Biochemist: The target is a bacterial DUF2442 domain-containing protein: MMGTDEYVLVDVTDVRVLSRYVTELTFDDGSVKVIDLEDWLTGPDFGWLLEDYPAFCEVAVDSESGTIRFSNGAEFSPAGLYLAAKAAVPA

The starting nanobody, numbered sequentially along its chain, is: EVQLVESGGGLVQPGRSLTLSCAASGFTISTYLMGWYRQAPGKQRELVAAILGDRSIYADSVKGRFTISRDNAKNSIYLQMNSLRPEDTALYYCAAGPPQLRPFQYWGQGTQVTVSS

Structural biologist: All the structures and binding changes here are computed predictions, not laboratory measurements.

Biochemist: Is binding preserved, improved or reduced after editing the binder's isoleucine 57 to alanine and glutamine 105 to threonine?

Structural biologist: Predicted to be preserved, so the parent sequence stays. In CDR2, Ile57 lies against the target's Leu9, Val10, Tyr82 and Leu83. Alanine keeps only Tyr82, suggesting that much of this packing is dispensable. Position 105, in CDR3, makes no consistent contact either way.

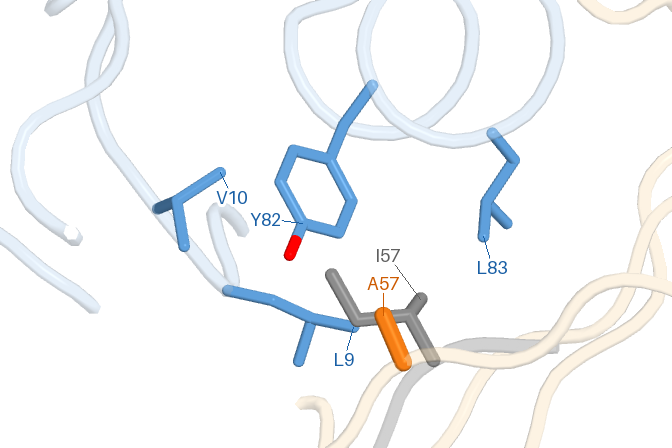
Isoleucine 57 to alanine beside target Leu9, Val10, Tyr82 and Leu83, with the old side chain gray, the new one orange and target residues blue. Each close-up shows one of several predicted models, with close polar atoms joined by dashes; the text goes by what most predictions agree on, which may be fewer bonds.

Biochemist: Do isoleucine 51 to alanine and arginine 55 to proline, both in CDR2, weaken binding?

Structural biologist: No, predicted binding looks unaffected, and neither is kept. Position 51 only grazes target Leu83 before and after. Pro55 still rests on Leu83 but loses arginine's hydrogen bonds to the target backbone at Leu83 and Ala85.

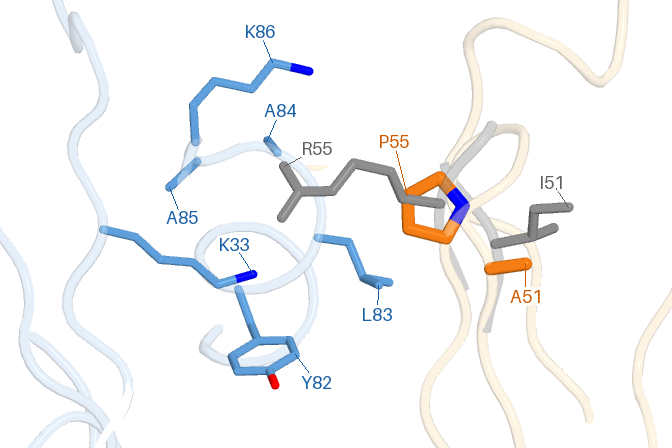
Arginine 55 to proline and isoleucine 51 to alanine, with target Lys33, Leu83 and Ala85.

Biochemist: How does arginine 55 to glycine alone change affinity?

Structural biologist: It probably leaves it unchanged, so arginine stays. Glycine gives up those hydrogen bonds and most contact with target Leu83, but removing a positive charge near the target's Lys33 may compensate.

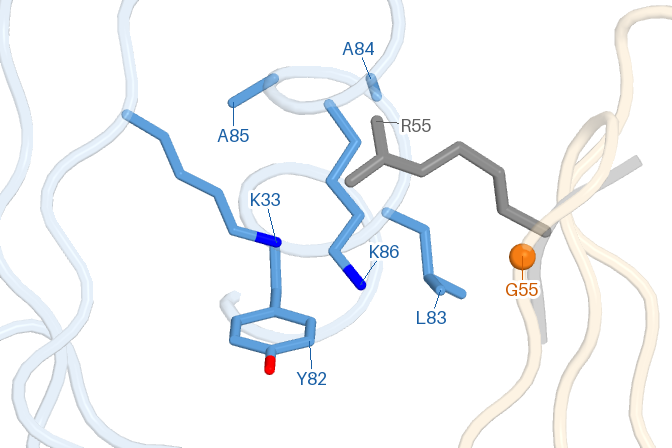
Arginine 55 to glycine, with target Lys33, Leu83 and Ala85.

Biochemist: Is the variant with isoleucine 57 to glycine and leucine 101 to alanine worth pursuing?

Structural biologist: Yes, it is predicted to bind better and becomes the parent sequence. Gly57 trades isoleucine's packing for glancing contact with target Leu9 and Leu83. In CDR3, Leu101 brushes target Phe46 and Ser77, and alanine only Ser77. These losses don't explain the gain, though smaller residues might let the loops settle more easily.

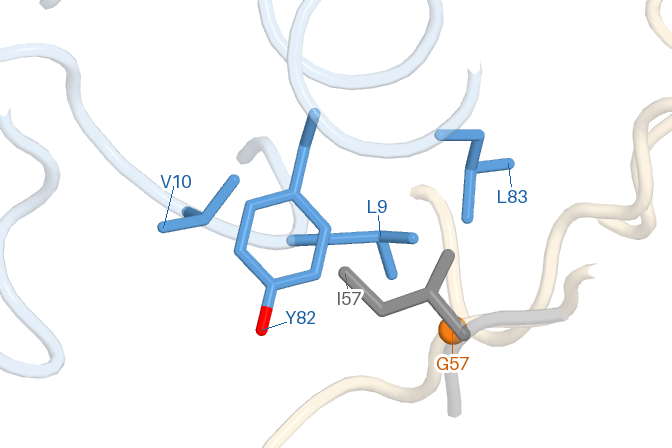
Isoleucine 57 to glycine, with target Leu9, Val10, Tyr82 and Leu83.

Biochemist: What do you predict for target engagement with arginine 55 to lysine and proline 99 to leucine?

Structural biologist: Probably weaker engagement, so both are dropped. Lys55 lies against target Tyr7 and Leu83 without arginine's hydrogen bonds. In CDR3, Leu99 meets target Trp40 as proline does, but the binder's Gln100 loses its backbone hydrogen bond to target Ser77. Either edit could be responsible.

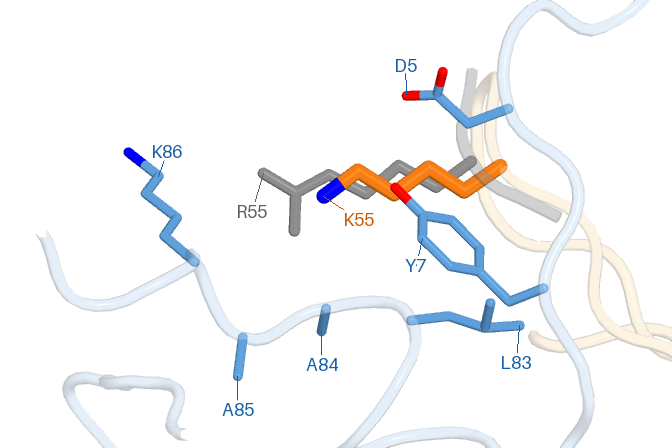
Arginine 55 to lysine, with target Tyr7, Leu83 and Ala85.

Biochemist: If the binder carries tyrosine 58 to phenylalanine and proline 99 to threonine, does binding get stronger?

Structural biologist: Yes, it is expected to, and both are carried forward. Tyr58 in CDR2 hardly reaches target Leu9, whereas Phe58 rests on Glu6 and forms backbone hydrogen bonds with the target's Tyr7 and Leu9, as neighbouring strands do. Thr99 leaves target Trp40 and just skims Phe76. The binder's Ala101 gains packing against target Phe46, while its Arg102 swaps a salt bridge with target Glu75 for a backbone hydrogen bond. The new backbone pairing may explain the gain, but neither edit is isolated.

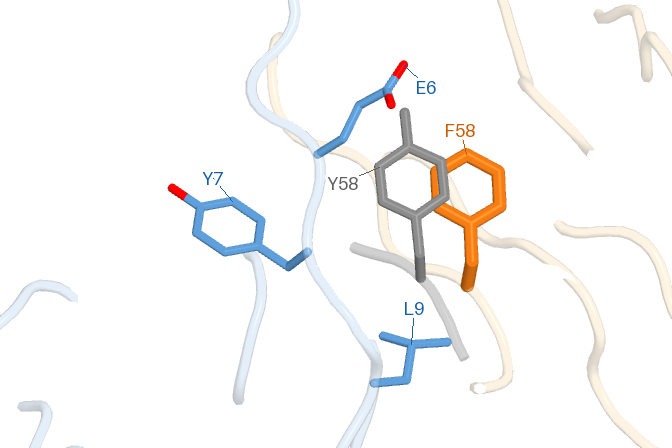
Tyrosine 58 to phenylalanine, with target Glu6, Tyr7 and Leu9.

Biochemist: Is binding preserved, improved or reduced following glycine 57 to isoleucine and threonine 99 to proline?

Structural biologist: Greatly reduced in the prediction, so neither reversal is kept. Ile57 regains its hydrophobic contacts and Pro99 returns to target Trp40, but the binder shifts. Its Asp54 loses a backbone hydrogen bond with target Asp5, and its Leu33 and Arg55 leave target Gly80 and Tyr7, respectively. The restored packing may come at the expense of overall fit.

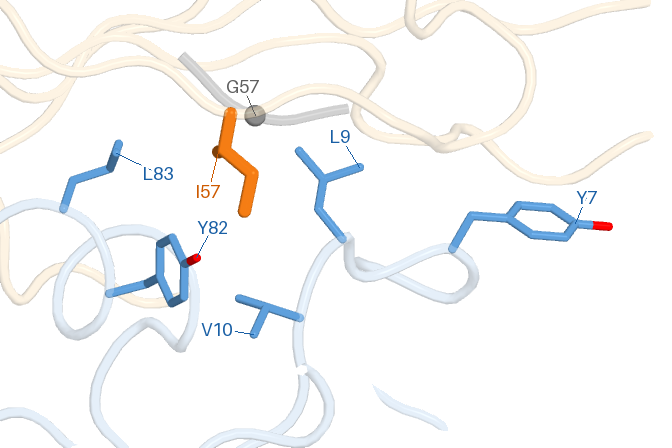
Glycine 57 to isoleucine, with target Tyr7, Leu9, Val10, Tyr82 and Leu83.

Biochemist: Does arginine 55 to tyrosine weaken binding?

Structural biologist: Yes, predicted binding falls sharply, so arginine stays. Arg55 contacts target Tyr7 and hydrogen-bonds to Leu83 and Ala85, while the variant cannot be placed reliably. Since glycine and proline are tolerated in the starting sequence, the trouble may be the bulky ring, or a greater reliance on arginine in this parent sequence.

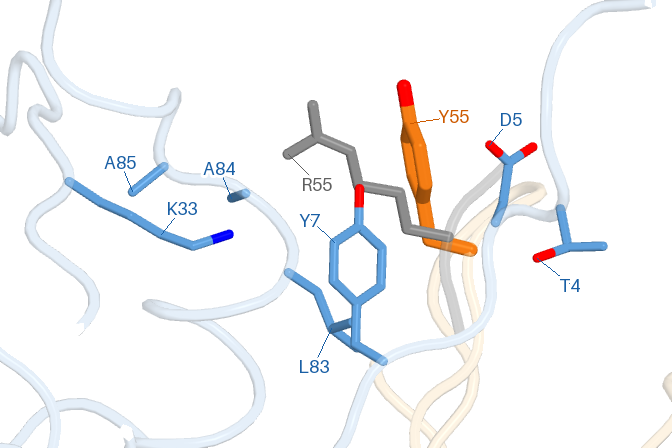
Arginine 55 to tyrosine, with target Tyr7, Lys33, Leu83 and Ala85.

Biochemist: How do phenylalanine 58 to tyrosine and alanine 101 to phenylalanine change affinity?

Structural biologist: They probably lower it a great deal, and are discarded. Tyr58 keeps phenylalanine's contacts, so the backbone pairing doesn't require phenylalanine. Phe101 still meets target Phe46 and adds a backbone hydrogen bond with Ser77. The binder's Arg102 regains its salt bridge but loses its hold on target Ser65 and Pro78. Bulk at 101 may displace that neighbour, though the added hydroxyl at 58 could also matter.

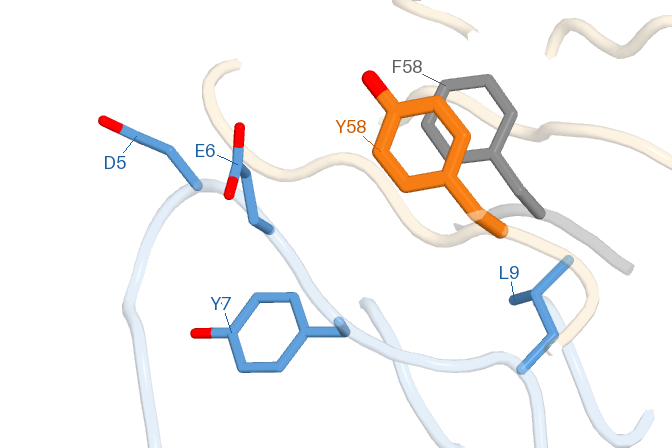
Phenylalanine 58 to tyrosine, with target Glu6, Tyr7 and Leu9.

Biochemist: Is the variant with serine 56 to aspartate and glycine 57 to alanine worth pursuing?

Structural biologist: No, it is predicted to bind worse. Ser56 in CDR2 hydrogen-bonds to the target backbone at Asp5 and Tyr7, whereas aspartate merely grazes Leu83. Ala57 gains packing against target Leu9 and Tyr82, and the binder shifts. Negative charge near the target's acidic Asp5 and Glu6, or the added methyl at 57, may disrupt the pairing.

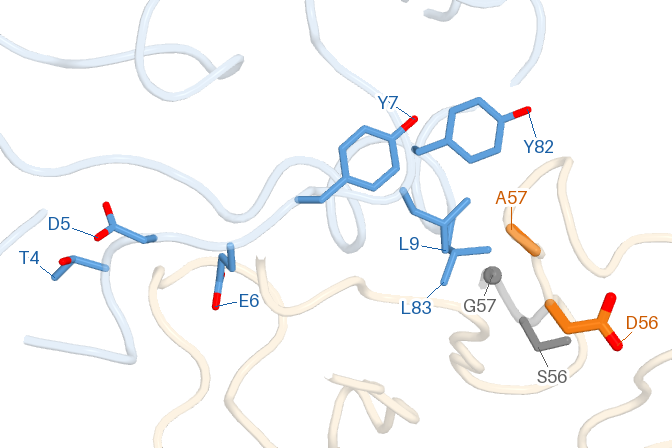
Serine 56 to aspartate and glycine 57 to alanine, with target Asp5, Tyr7, Leu9 and Tyr82.

Biochemist: Predict the consequence of glutamine 100 to arginine for target engagement.

Structural biologist: Probably stronger engagement, and this becomes the parent sequence. Like glutamine, Arg100 lies against target Trp40 and pairs with the backbone of Ser77. The binder's Arg102 also gains packing against target Ser65. A positive side chain can interact favorably with tryptophan's ring, but that is an inference, since position 100 keeps the same contacts.

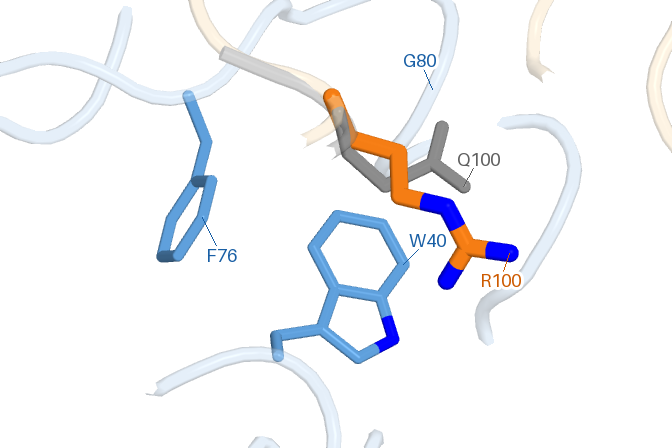
Glutamine 100 to arginine, with target Trp40, Phe76 and Gly80.

Biochemist: With leucine 33 to phenylalanine and arginine 102 to tyrosine, does binding get stronger?

Structural biologist: No, it is expected to weaken severely, with no dependable bound arrangement, so both are rejected. Leu33 in CDR1 sits against Gly80 in a target helix, where a ring may not fit. Arg102 engages target Ser65, Glu75 and Pro78, and tyrosine cannot replace its salt bridge to Glu75. Either could account for the loss.

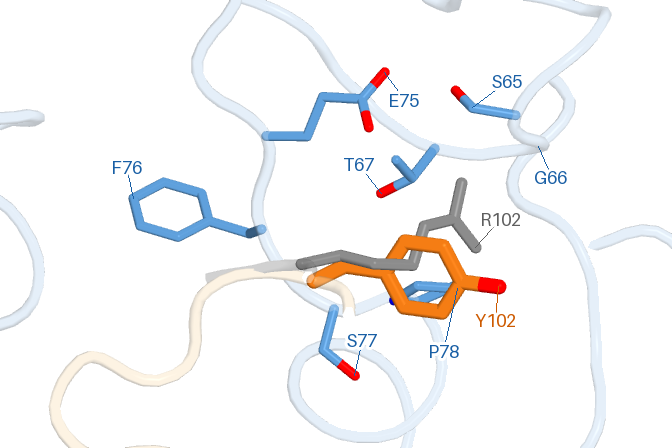
Arginine 102 to tyrosine, with target Ser65, Glu75 and Pro78.

Biochemist: Is binding preserved, improved or reduced following leucine 33 to asparagine?

Structural biologist: Computed binding is greatly reduced, so leucine stays. No convincing complex emerges. Target Gly80 has no side chain, and leucine plausibly covers that patch of helix in a way that polar asparagine cannot.

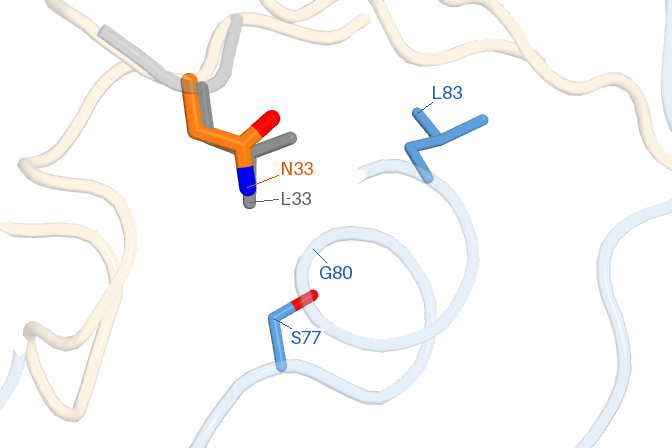
Leucine 33 to asparagine, overlaid on the parent sequence's pose, with target Ser77, Gly80 and Leu83.

Biochemist: Do aspartate 54 to tyrosine and serine 56 to isoleucine weaken binding?

Structural biologist: Yes, the predicted loss is large, and neither is kept. In the parent sequence, Asp54 lightly touches target Asp5, and Ser56 pairs with the backbone of target Tyr7. Bulkier residues may crowd this stretch of CDR2, but the variant's placement is too uncertain to tell.

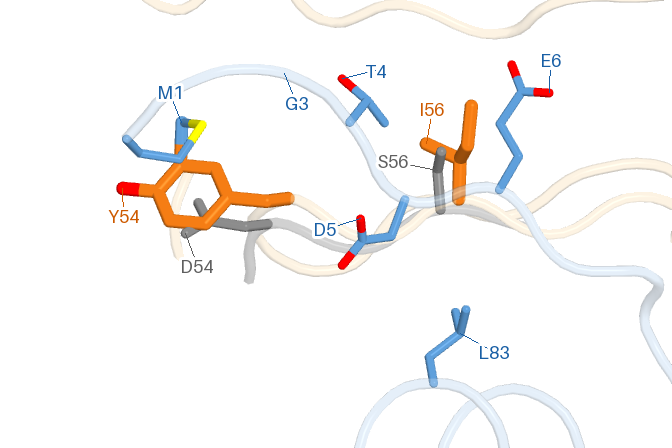
Serine 56 to isoleucine and aspartate 54 to tyrosine, with target Thr4, Asp5 and Glu6.

Biochemist: How do leucine 52 to arginine and glycine 57 to tyrosine change affinity?

Structural biologist: They probably lower it drastically, so the parent sequence stands. Leu52 in CDR2 covers the target's nonpolar Leu83 and Ala84, a poor setting for a charge, and tyrosine may not fit where Gly57 skims target Tyr7, Leu9 and Leu83. Without a trustworthy complex, both explanations are tentative.

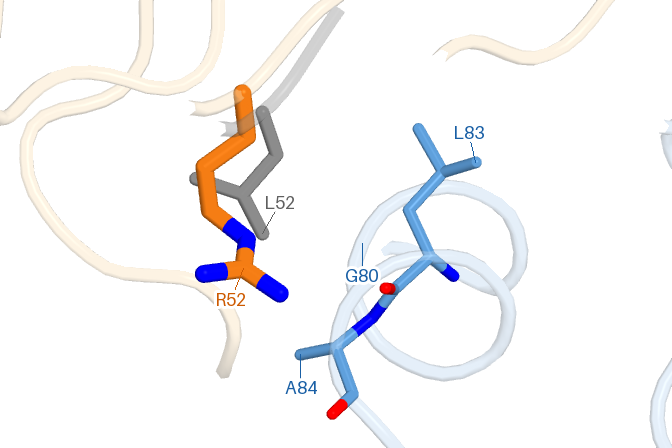
Leucine 52 to arginine, overlaid on the parent sequence's pose, with target Gly80, Leu83 and Ala84.

Biochemist: Is the variant with leucine 52 to phenylalanine and alanine 101 to tyrosine worth pursuing?

Structural biologist: No, modelled binding is far worse, and its position on the target is unresolved. Rings may be too large where Leu52 meets target Leu83 and Ala84, or where Ala101 meets target Phe46.

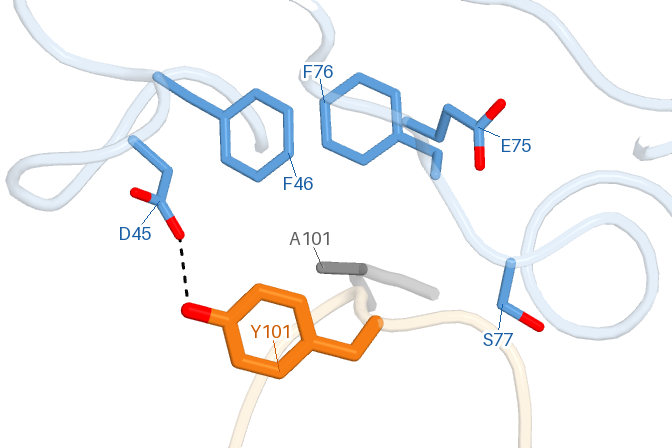
Alanine 101 to tyrosine, with target Phe46, Phe76 and Ser77.

Biochemist: Which design is best overall?

Structural biologist: The one combining isoleucine 57 to glycine, tyrosine 58 to phenylalanine, proline 99 to threonine, glutamine 100 to arginine and leucine 101 to alanine. It is predicted to bind far better than the start, with a confidently modelled interface: EVQLVESGGGLVQPGRSLTLSCAASGFTISTYLMGWYRQAPGKQRELVAAILGDRSGFADSVKGRFTISRDNAKNSIYLQMNSLRPEDTALYYCAAGPTRARPFQYWGQGTQVTVSS

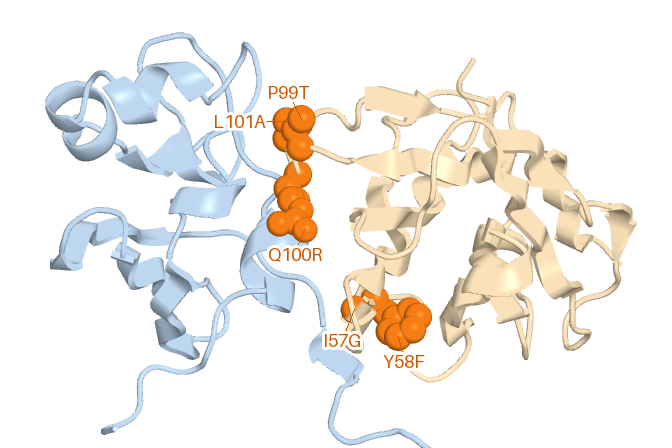
The final complex, with the target pale blue, the binder pale orange and side chains that differ from the start as orange spheres.

Biochemist: What does this target want from a binder?

Structural biologist: The predictions favor a CDR2 that pairs through the backbones of Ser56 and Phe58 with the target's Tyr7 to Leu9 stretch, with glycine at binder position 57. Framework residues Leu47, Asp60 and Lys63 add packing around target Val8 and Leu9. Leucines at binder positions 33 and 52 suit the target helix at Gly80, Leu83 and Ala84. The binder's Arg55 hydrogen-bonds to that helix's end, though it is replaceable in the starting sequence.

In CDR3, they favor arginine at 100 against target Trp40, a small residue at 101 against target Phe46, and arginine at 102 beside target Glu75. Threonine fares well at 99, although it, like most of these choices, is assessed only alongside another edit.

The clearest things to avoid are asparagine at 33 and tyrosine at 55. Paired edits also argue against aromatic rings at 33, 52, 101 and 102, charge at 52 or 56, and added bulk at 54, 56 or 57.